User: The target is an archaeal DUF35 domain-containing protein.

Target sequence: MAHDRIHARQPSHHVDRWSVGRIESIGPRDGHCVVAVRPPDGDPVELVVTLAVRDLFLSRLETDDGGSPVGERVWYRKRGEGP

Starting minibinder: GPHEIYNAAIRFPTENGYLQIPPKPVSEKELEEIVEMLRKKGYKATIYYDKNGKIDFVEFEKIPN

This is the structural model for those sequences.
């Protein structure tokens, strides 16, 4: 019983296969926000963010510089996509 | 306290995956406001800490109905 708590409480972050890319575009689509992320060696990936999360996501991308979120480096992972 | 600054990443669920903003400075007060805002919209937050006990990242998940 005591042995389980150490291993079970630390999800393996790197087995989630996080990928890195840069935001290519962010825009509304049918009541959602679509974030297009371009990896260095591949086609852009579109991630669909709900409106509930969109405002928070955009506010965290805004900086004191007032710069656009386009070009920002982000990590992403698609669900259900096989190896 | 509430003015302490952490260099924390924030992970957002998407309909088809997850998205993470790289670590950026965030106060404990600001983080609490973010957690409460999303909690009201049906998300739960899990805070993960580094080896030194500092907030490393926050992961949001939608609470099933």
């Amino acid at each position: 019983m005591a042995h389980d708590r150490i291993h079970a409480r630390q999800p393996s972050h790197h087995v989630d296969r996080w990928s890195v890319g840069r935001i290519e575009s962010i825009g509304p689509r049918d009541g959602h926000c679509v974030v297009a992320v371009r990896p260095p060696d591949g086609d852009p990936v579109e991630l669909v963010v709900t409106l509930a999360v969109r405002d928070l996501f955009l506010s965290r991308l805004e900086t004191d510089d007032g710069g656009s979120p386009v070009g920002e480096r982000v990590w992403y992972r698609k669900r259900g996509e096989g190896p | 306290g509430p003015h302490e600054i952490y260099n924390a990443a924030i992970r957002f669920p998407t309909e088809n995956g997850y998205l993470q903003i790289p670590p950026k400075p965030v106060s404990e007060k600001e983080l609490e406001e973010i957690v409460e805002m999303l909690r009201k919209k049906g998300y739960k937050a899990t805070i993960y800490y580094d080896k030194n006990g500092k907030i490393d990242f926050v992961e949001f998940e939608k609470i099933p109905n």

Model: Every structure and binding effect discussed here is computed, and none is measured.

User: Glu30, in the binder's helix, forms a salt bridge with target Arg60. Would Glu30→Asp strengthen the predicted grip?

Model: No, predicted binding stays roughly where it was, and the starting design remains the incumbent. The shorter Asp30 has no lasting target contact, while binder Thr14 picks up target Val49. The salt bridge seems to contribute little.

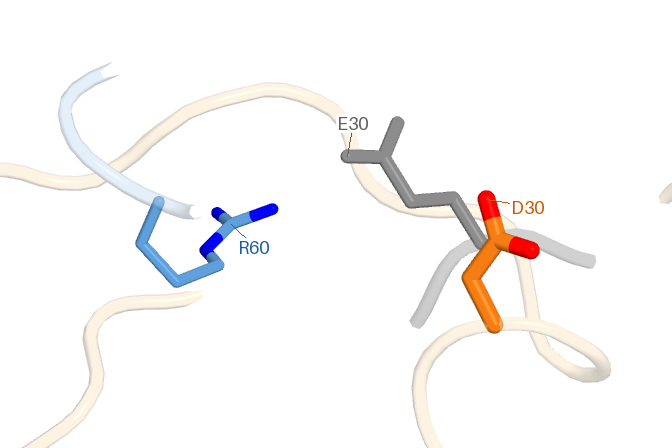
Glu30→Asp beside target Arg60, with the old side chain gray, the new one orange and target residues blue. Dashes in these pictures mark polar contacts in a single prediction; the text goes by what most predictions agree on, which may be fewer bonds.

User: Phe12, in the binder's first strand, rests on target Val53, Leu56 and Phe57. Does Phe12→Ile improve modelled binding, or is it a liability?

Model: Neither; it's predicted to be neutral and isn't kept. Ile12 retains only target Phe57. Binder Thr14 gains a backbone hydrogen bond to target Arg79, and binder Pro22 meets target Leu61, which may offset the lost packing.

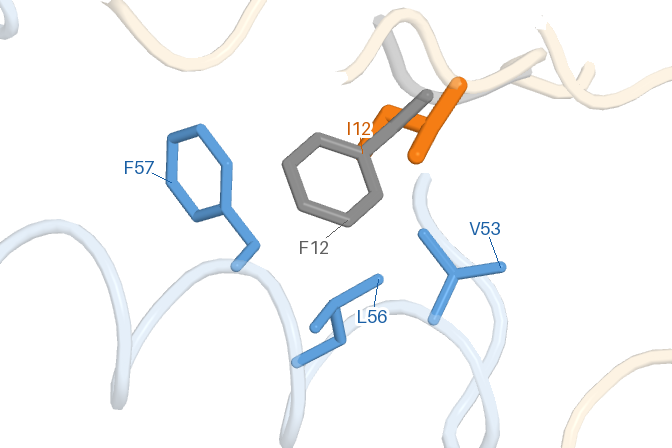
Phe12→Ile with target Val53, Leu56 and Phe57.

User: Binder Ile10, in the first strand, lies against target Arg60. Binder Tyr18, in the second, touches target Trp18 and pairs backbones with target Arg77. Should I expect looser binding after Ile10→Ala with Tyr18→Asn?

Model: Yes, looser binding is predicted, so the incumbent stays. The mutant cannot be placed reliably on the target. Both substitutions remove nonpolar surface, a plausible cost, but their effects can't be separated.

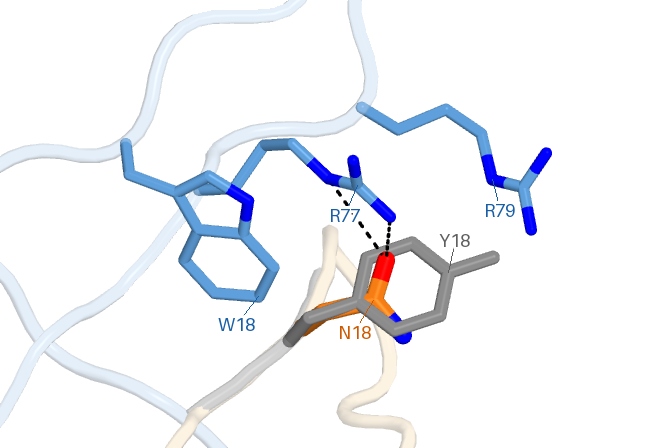
Tyr18→Asn with target Trp18, Arg77 and Arg79.

User: Gln20, in the binder's second strand, touches target Trp18 and Trp75 and pairs with the latter's backbone. Would ordering Gln20→Phe be expected to give me a better binder?

Model: No, a worse binder is predicted, and it is set aside. No dependable bound arrangement emerges, so contacts can't explain the loss. A rigid ring may fit poorly where flexible, polar glutamine lies.

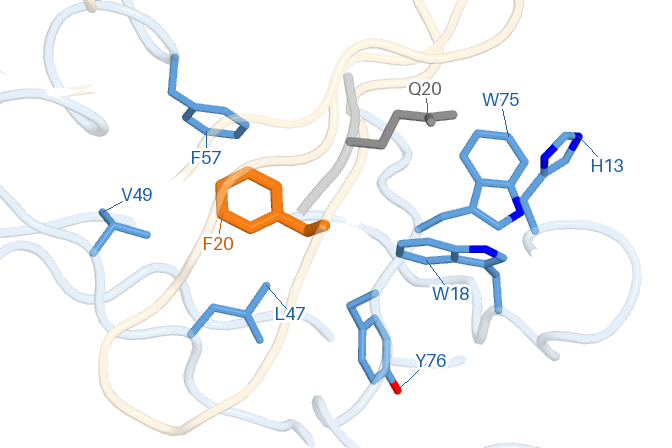
Gln20→Phe amid target residues including Trp18, Trp75 and Tyr76.

User: Would Ile10→Gln, changing the binder side chain that leans on target Arg60, strengthen the modelled grip?

Model: No, it weakens the predicted grip, and the incumbent holds. How this mutant sits is uncertain, but a polar amide may cover the nonpolar stretch of the arginine less well than isoleucine.

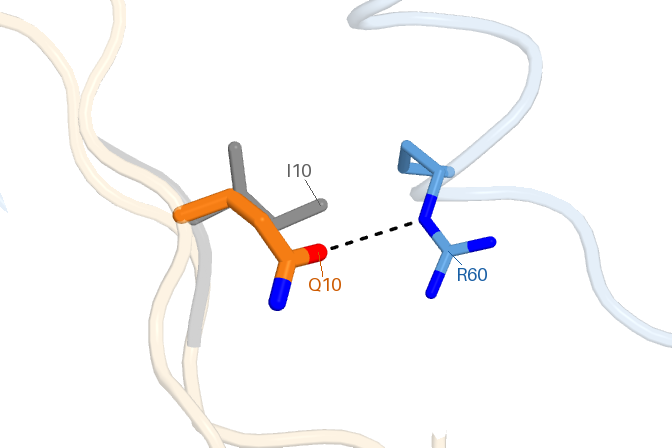
Ile10→Gln next to target Arg60.

User: At that same contact with target Arg60, does Ile10→Phe improve predicted binding, or is it a liability?

Model: It improves predicted binding, and this mutant becomes the incumbent. Phe10 still lies against target Arg60, and binder Lys41 gains a hydrogen bond to the backbone of target Ala52. An aromatic face probably suits arginine, offering broad packing and perhaps a cation–π attraction.

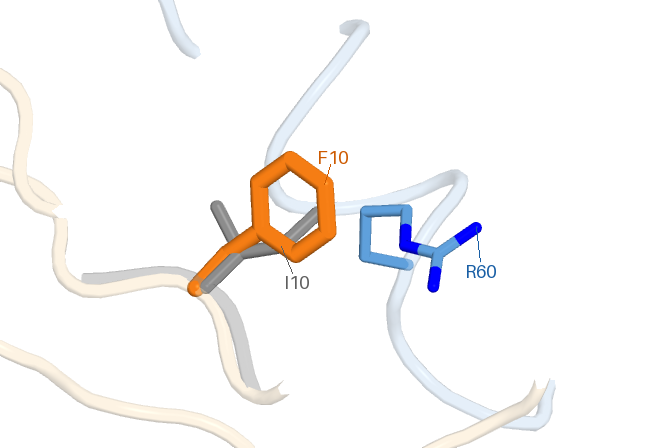
Ile10→Phe next to target Arg60.

User: Binder Phe10 now covers target Arg60. Will the target be bound less tightly in the model after Phe10→Leu?

Model: Yes, less tightly by prediction, so Phe10 stays. Leu10 still reaches target Arg60, but binder Lys41 loses its hydrogen bond to target Ala52. With both leucine and isoleucine trailing phenylalanine, the ring seems to offer more than hydrophobicity alone.

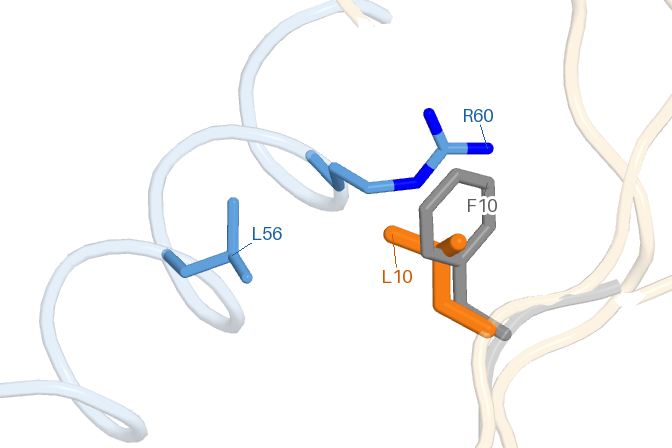
Phe10→Leu with target Leu56 and Arg60.

User: Leu38, in the binder's helix, presses on target Leu56. Would ordering Leu38→Met give me a better predicted binder than I have now?

Model: Yes, a far better one is predicted, and it takes over as the incumbent. Met38 touches both Val53 and Leu56 on the target's helix, probably because its longer, unbranched chain adapts to that nonpolar surface. The gain comes even though binder Thr14 loses target Val48, and binder Asn16 loses target Glu46 and Leu47.

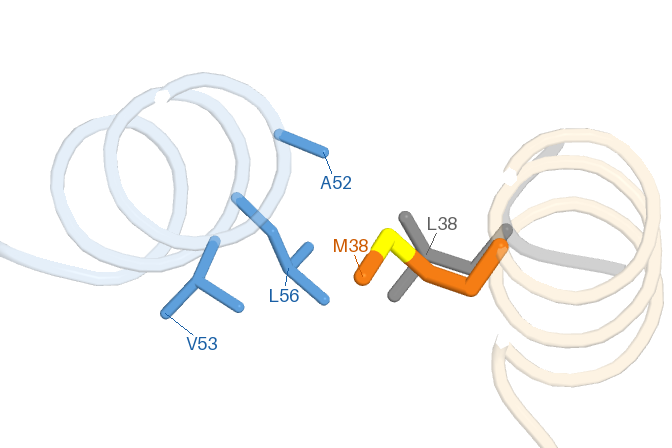
Leu38→Met with target Ala52, Val53 and Leu56.

User: Binder Phe10 now touches target Leu56 and Arg60, while binder Gln20 touches target Trp18 and pairs backbones with target Trp75. Would Phe10→Lys with Gln20→Trp strengthen the computed grip?

Model: No, the computed grip is much weaker, and neither is kept. There is no trustworthy placement to inspect. Lysine could repel target Arg60 and tryptophan could crowd the paired strands, but neither can be blamed individually.

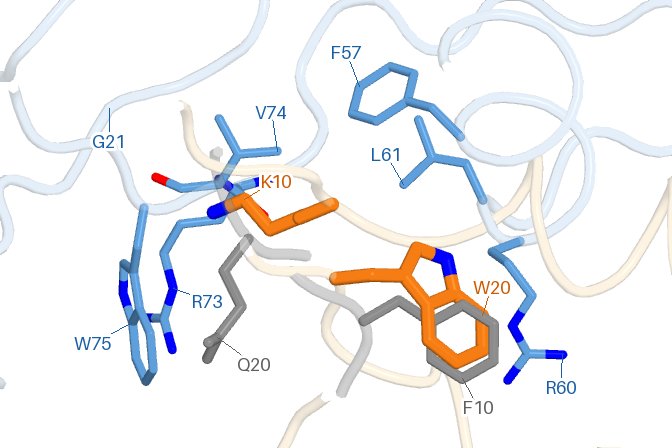
Gln20→Trp and Phe10→Lys laid onto the incumbent's pose, with target residues including Phe57, Arg60 and Trp75.

User: Tyr48, in the binder's fourth strand, rests against target Arg9. Does Tyr48→Gln help predicted binding, or is it a liability?

Model: Neither; it's neutral in the predictions, and the incumbent is unchanged. Gln48 makes no persistent target contact, which suggests that touching target Arg9 is dispensable.

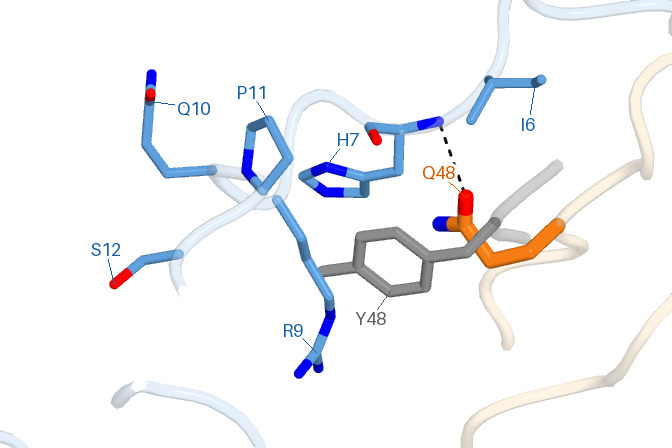
Tyr48→Gln with target Arg9 and its neighbours, including Gln10 and Pro11.

User: Pro13, in the binder's first strand, sits against target Val53. Is the target expected to be held less tightly after Pro13→Tyr?

Model: Yes, much less tightly in the model, so Pro13 stays. Tyr13 only grazes target Arg79, and the binder shifts. Binder Asn16 gains hydrogen bonds to the backbones of target Glu46 and Val48, and binder Tyr43 replaces Lys41 against target Ala52. Compact, rigid proline may set a local shape that tyrosine cannot maintain.

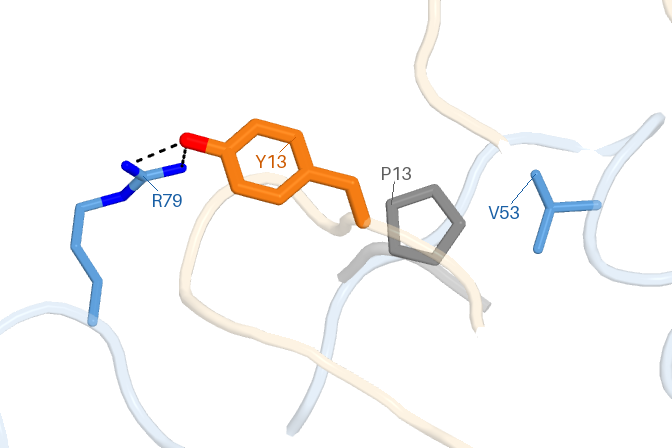
Pro13→Tyr with target Val53 and Arg79.

User: Back to binder Gln20, against target Trp18 and paired with target Trp75. Would ordering Gln20→Leu get me a better binder, going by the predictions?

Model: No, a far worse one is predicted, and Gln20 stays. Leu20 keeps the backbone pairing and touches target His14, Trp18 and Trp75. However, the binder moves, and its Thr14, Tyr18 and Leu19 lose contacts with target Arg79, Arg77 and Leu47, respectively. As with phenylalanine, nonpolar bulk here may disturb how the strands sit.

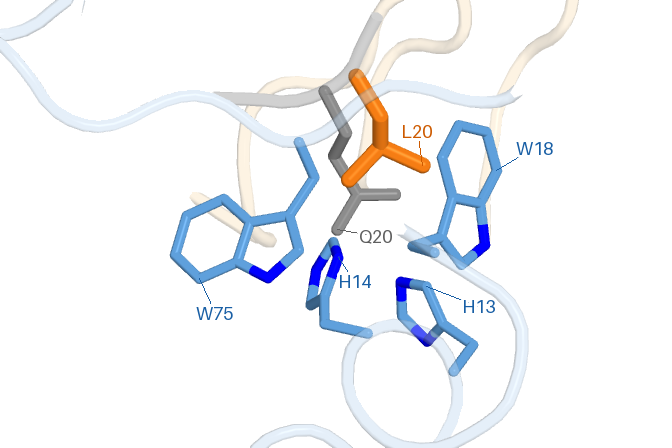
Gln20→Leu with target His13, His14, Trp18 and Trp75.

User: Leu31, in the binder's helix, has no stable target contact, and binder Tyr48 touches target Arg9. Would Leu31→Trp with Tyr48→Asn strengthen the predicted grip?

Model: No, it greatly weakens the predicted grip, and both are dropped. Neither new residue holds onto the target. The binder repositions: its Met37 meets target Leu56, its Lys41 forms a salt bridge with target Asp55, and its Thr14 loses a backbone hydrogen bond to target Arg79. The binder's own packing may be disturbed, but the contacts don't settle the cause.

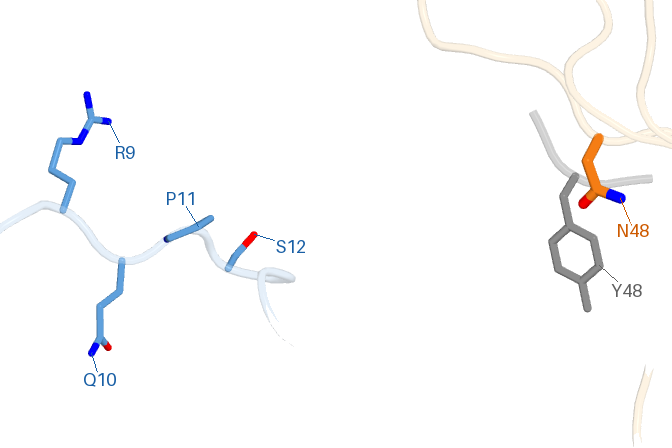
Tyr48→Asn with target Arg9, Gln10, Pro11 and Ser12.

User: Lys41, in the binder's helix, leans on target Ala52. Does Lys41→Met improve modelled binding, or is it a liability?

Model: It's predicted to be a serious liability, so Lys41 stays. Met41 still touches target Ala52, and binder Asn16 gains contacts with target Glu46, Leu47 and Val48. However, binder Phe10 loses target Leu56, and binder Thr14 loses its bond to target Arg79. Lysine's charged tip may matter, since in other mutants it can reach target Asp55 or the backbone of target Ala52.

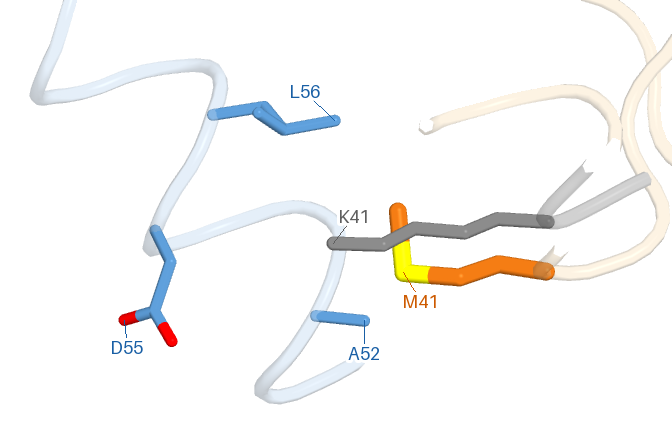
Lys41→Met with target Ala52, Asp55 and Leu56.

User: Ile21, in a binder loop, nestles against target Phe57, Arg60 and Leu61, while Glu28, in the binder's helix, has no regular target partner. Will predicted binding be less tight after Ile21→Thr with Glu28→Asp?

Model: No, tighter binding is predicted, and the double mutant becomes the incumbent. Thr21 keeps the same partners, and Asp28 still has none. The binder shifts, its Ala8 backbone bonding to target Arg60 and its Asn16 regaining target Glu46 and Leu47, while its Thr14 and Pro22 leave target Val49 and Arg73, respectively. The smaller threonine may allow this reseating, though neither substitution is assessed alone.

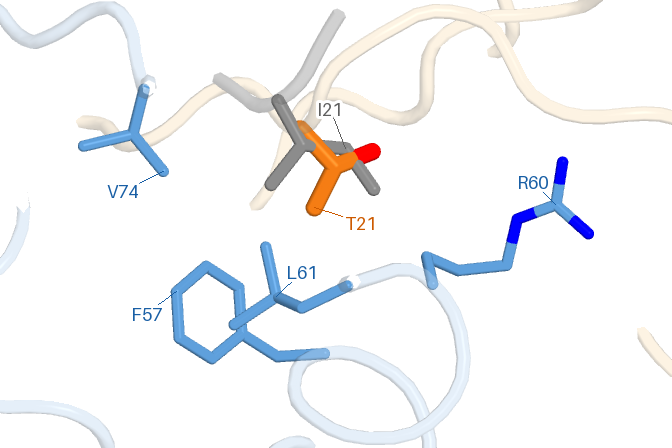
Ile21→Thr with target Phe57, Arg60, Leu61 and Val74.

User: Binder Pro13 now just brushes target Val53. Lys24, in the binder's third strand, hydrogen-bonds to the backbone of target Ser59 and holds target Arg60 through packing and its own backbone. Would ordering Pro13→Ala with Lys24→Arg give me a better predicted binder?

Model: No, a much worse one is expected, and the incumbent stands. The mutant has no convincing docked position. Alanine may loosen the backbone, or arginine's broader tip may not fit beside target Ser59 and Arg60; either or both could be responsible.

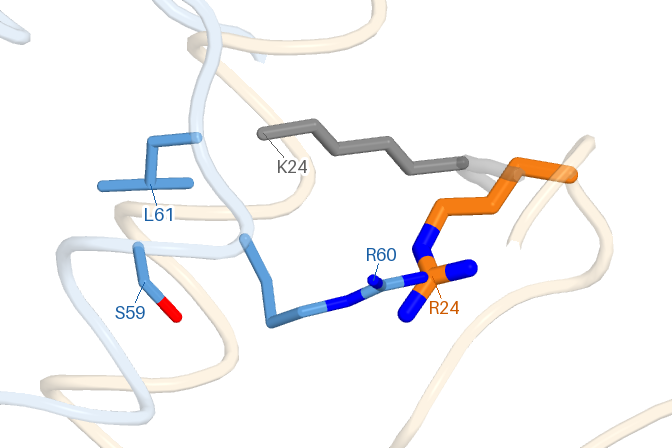
Lys24→Arg laid onto the incumbent's pose, with target Ser59, Arg60 and Leu61.

User: Binder Phe10 touches target Leu56 and Arg60, and the backbone of binder Pro25, in the third strand, bonds to that arginine. Would Phe10→Trp with Pro25→Ala strengthen the modelled grip?

Model: No, modelled binding stays about level, and the pair isn't kept. Trp10 retains target Arg60 but not Leu56, and Ala25 hardly reaches the arginine. Target Arg60 gains a salt bridge with binder Glu30, but loses its bond to binder Ala8 and has the like-charged binder Lys24 nearby. Binder Thr14 regains target Val49, while binder Asn16 loses target Glu46 and Leu47. These changes may roughly cancel.

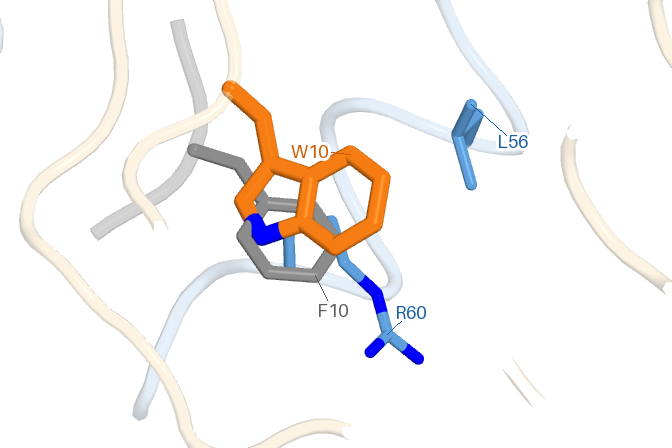
Phe10→Trp with target Leu56 and Arg60.

User: Which design comes out best overall?

Model: The incumbent carrying Ile10→Phe, Ile21→Thr, Glu28→Asp and Leu38→Met. It is predicted to bind far better than the starting design, and its interface is modelled with confidence.

Its sequence: GPHEIYNAAFRFPTENGYLQTPPKPVSDKELEEIVEMMRKKGYKATIYYDKNGKIDFVEFEKIPN

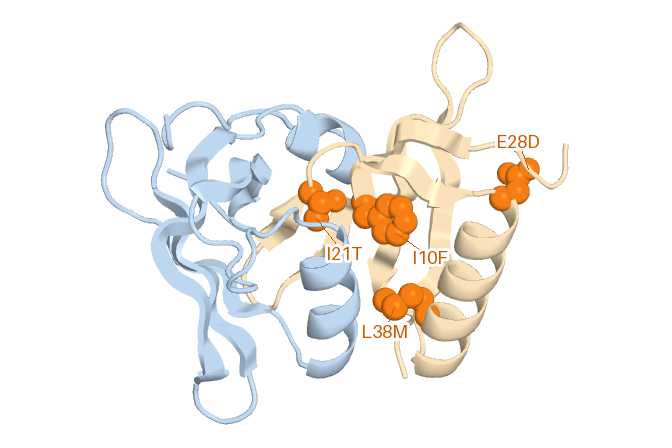
The whole final complex, with the target pale blue, the binder pale orange and the side chains that differ from the start as orange spheres.

User: What does this target want from a binder?

Model: The predictions favor backbone pairing supported by nonpolar packing. Binder Glu15, Asn16, Tyr18 and Gln20 pair with target Val48, Arg79, Arg77 and Trp75, respectively. Binder Leu19 sits among target Val35, Leu47, Phe57 and Val74, while binder Arg11, Tyr18 and Gln20 cover target Trp18.

On the target's helix, they favor hydrophobic side chains around Leu56, supplied by binder residues including Phe12, Ile34, Met37 and Phe60, with flexible methionine much preferred to leucine at binder position 38. Target Arg60 is best served by an aromatic ring at binder position 10, alongside backbone hydrogen bonds from binder Ala8, Lys24 and Pro25. The smaller threonine suits binder position 21, at least together with Asp28.

The predictions also favor keeping binder Pro13, Gln20 and Lys41, and more tentatively Lys24. They argue against glutamine or an aliphatic chain at binder position 10, bulky hydrophobic residues at 20, and methionine in place of the charge at 41. The binder's Glu30 salt bridge and Tyr48 contact appear optional, and extra contacts at one position seem a poor trade when they unseat the neighbouring strands.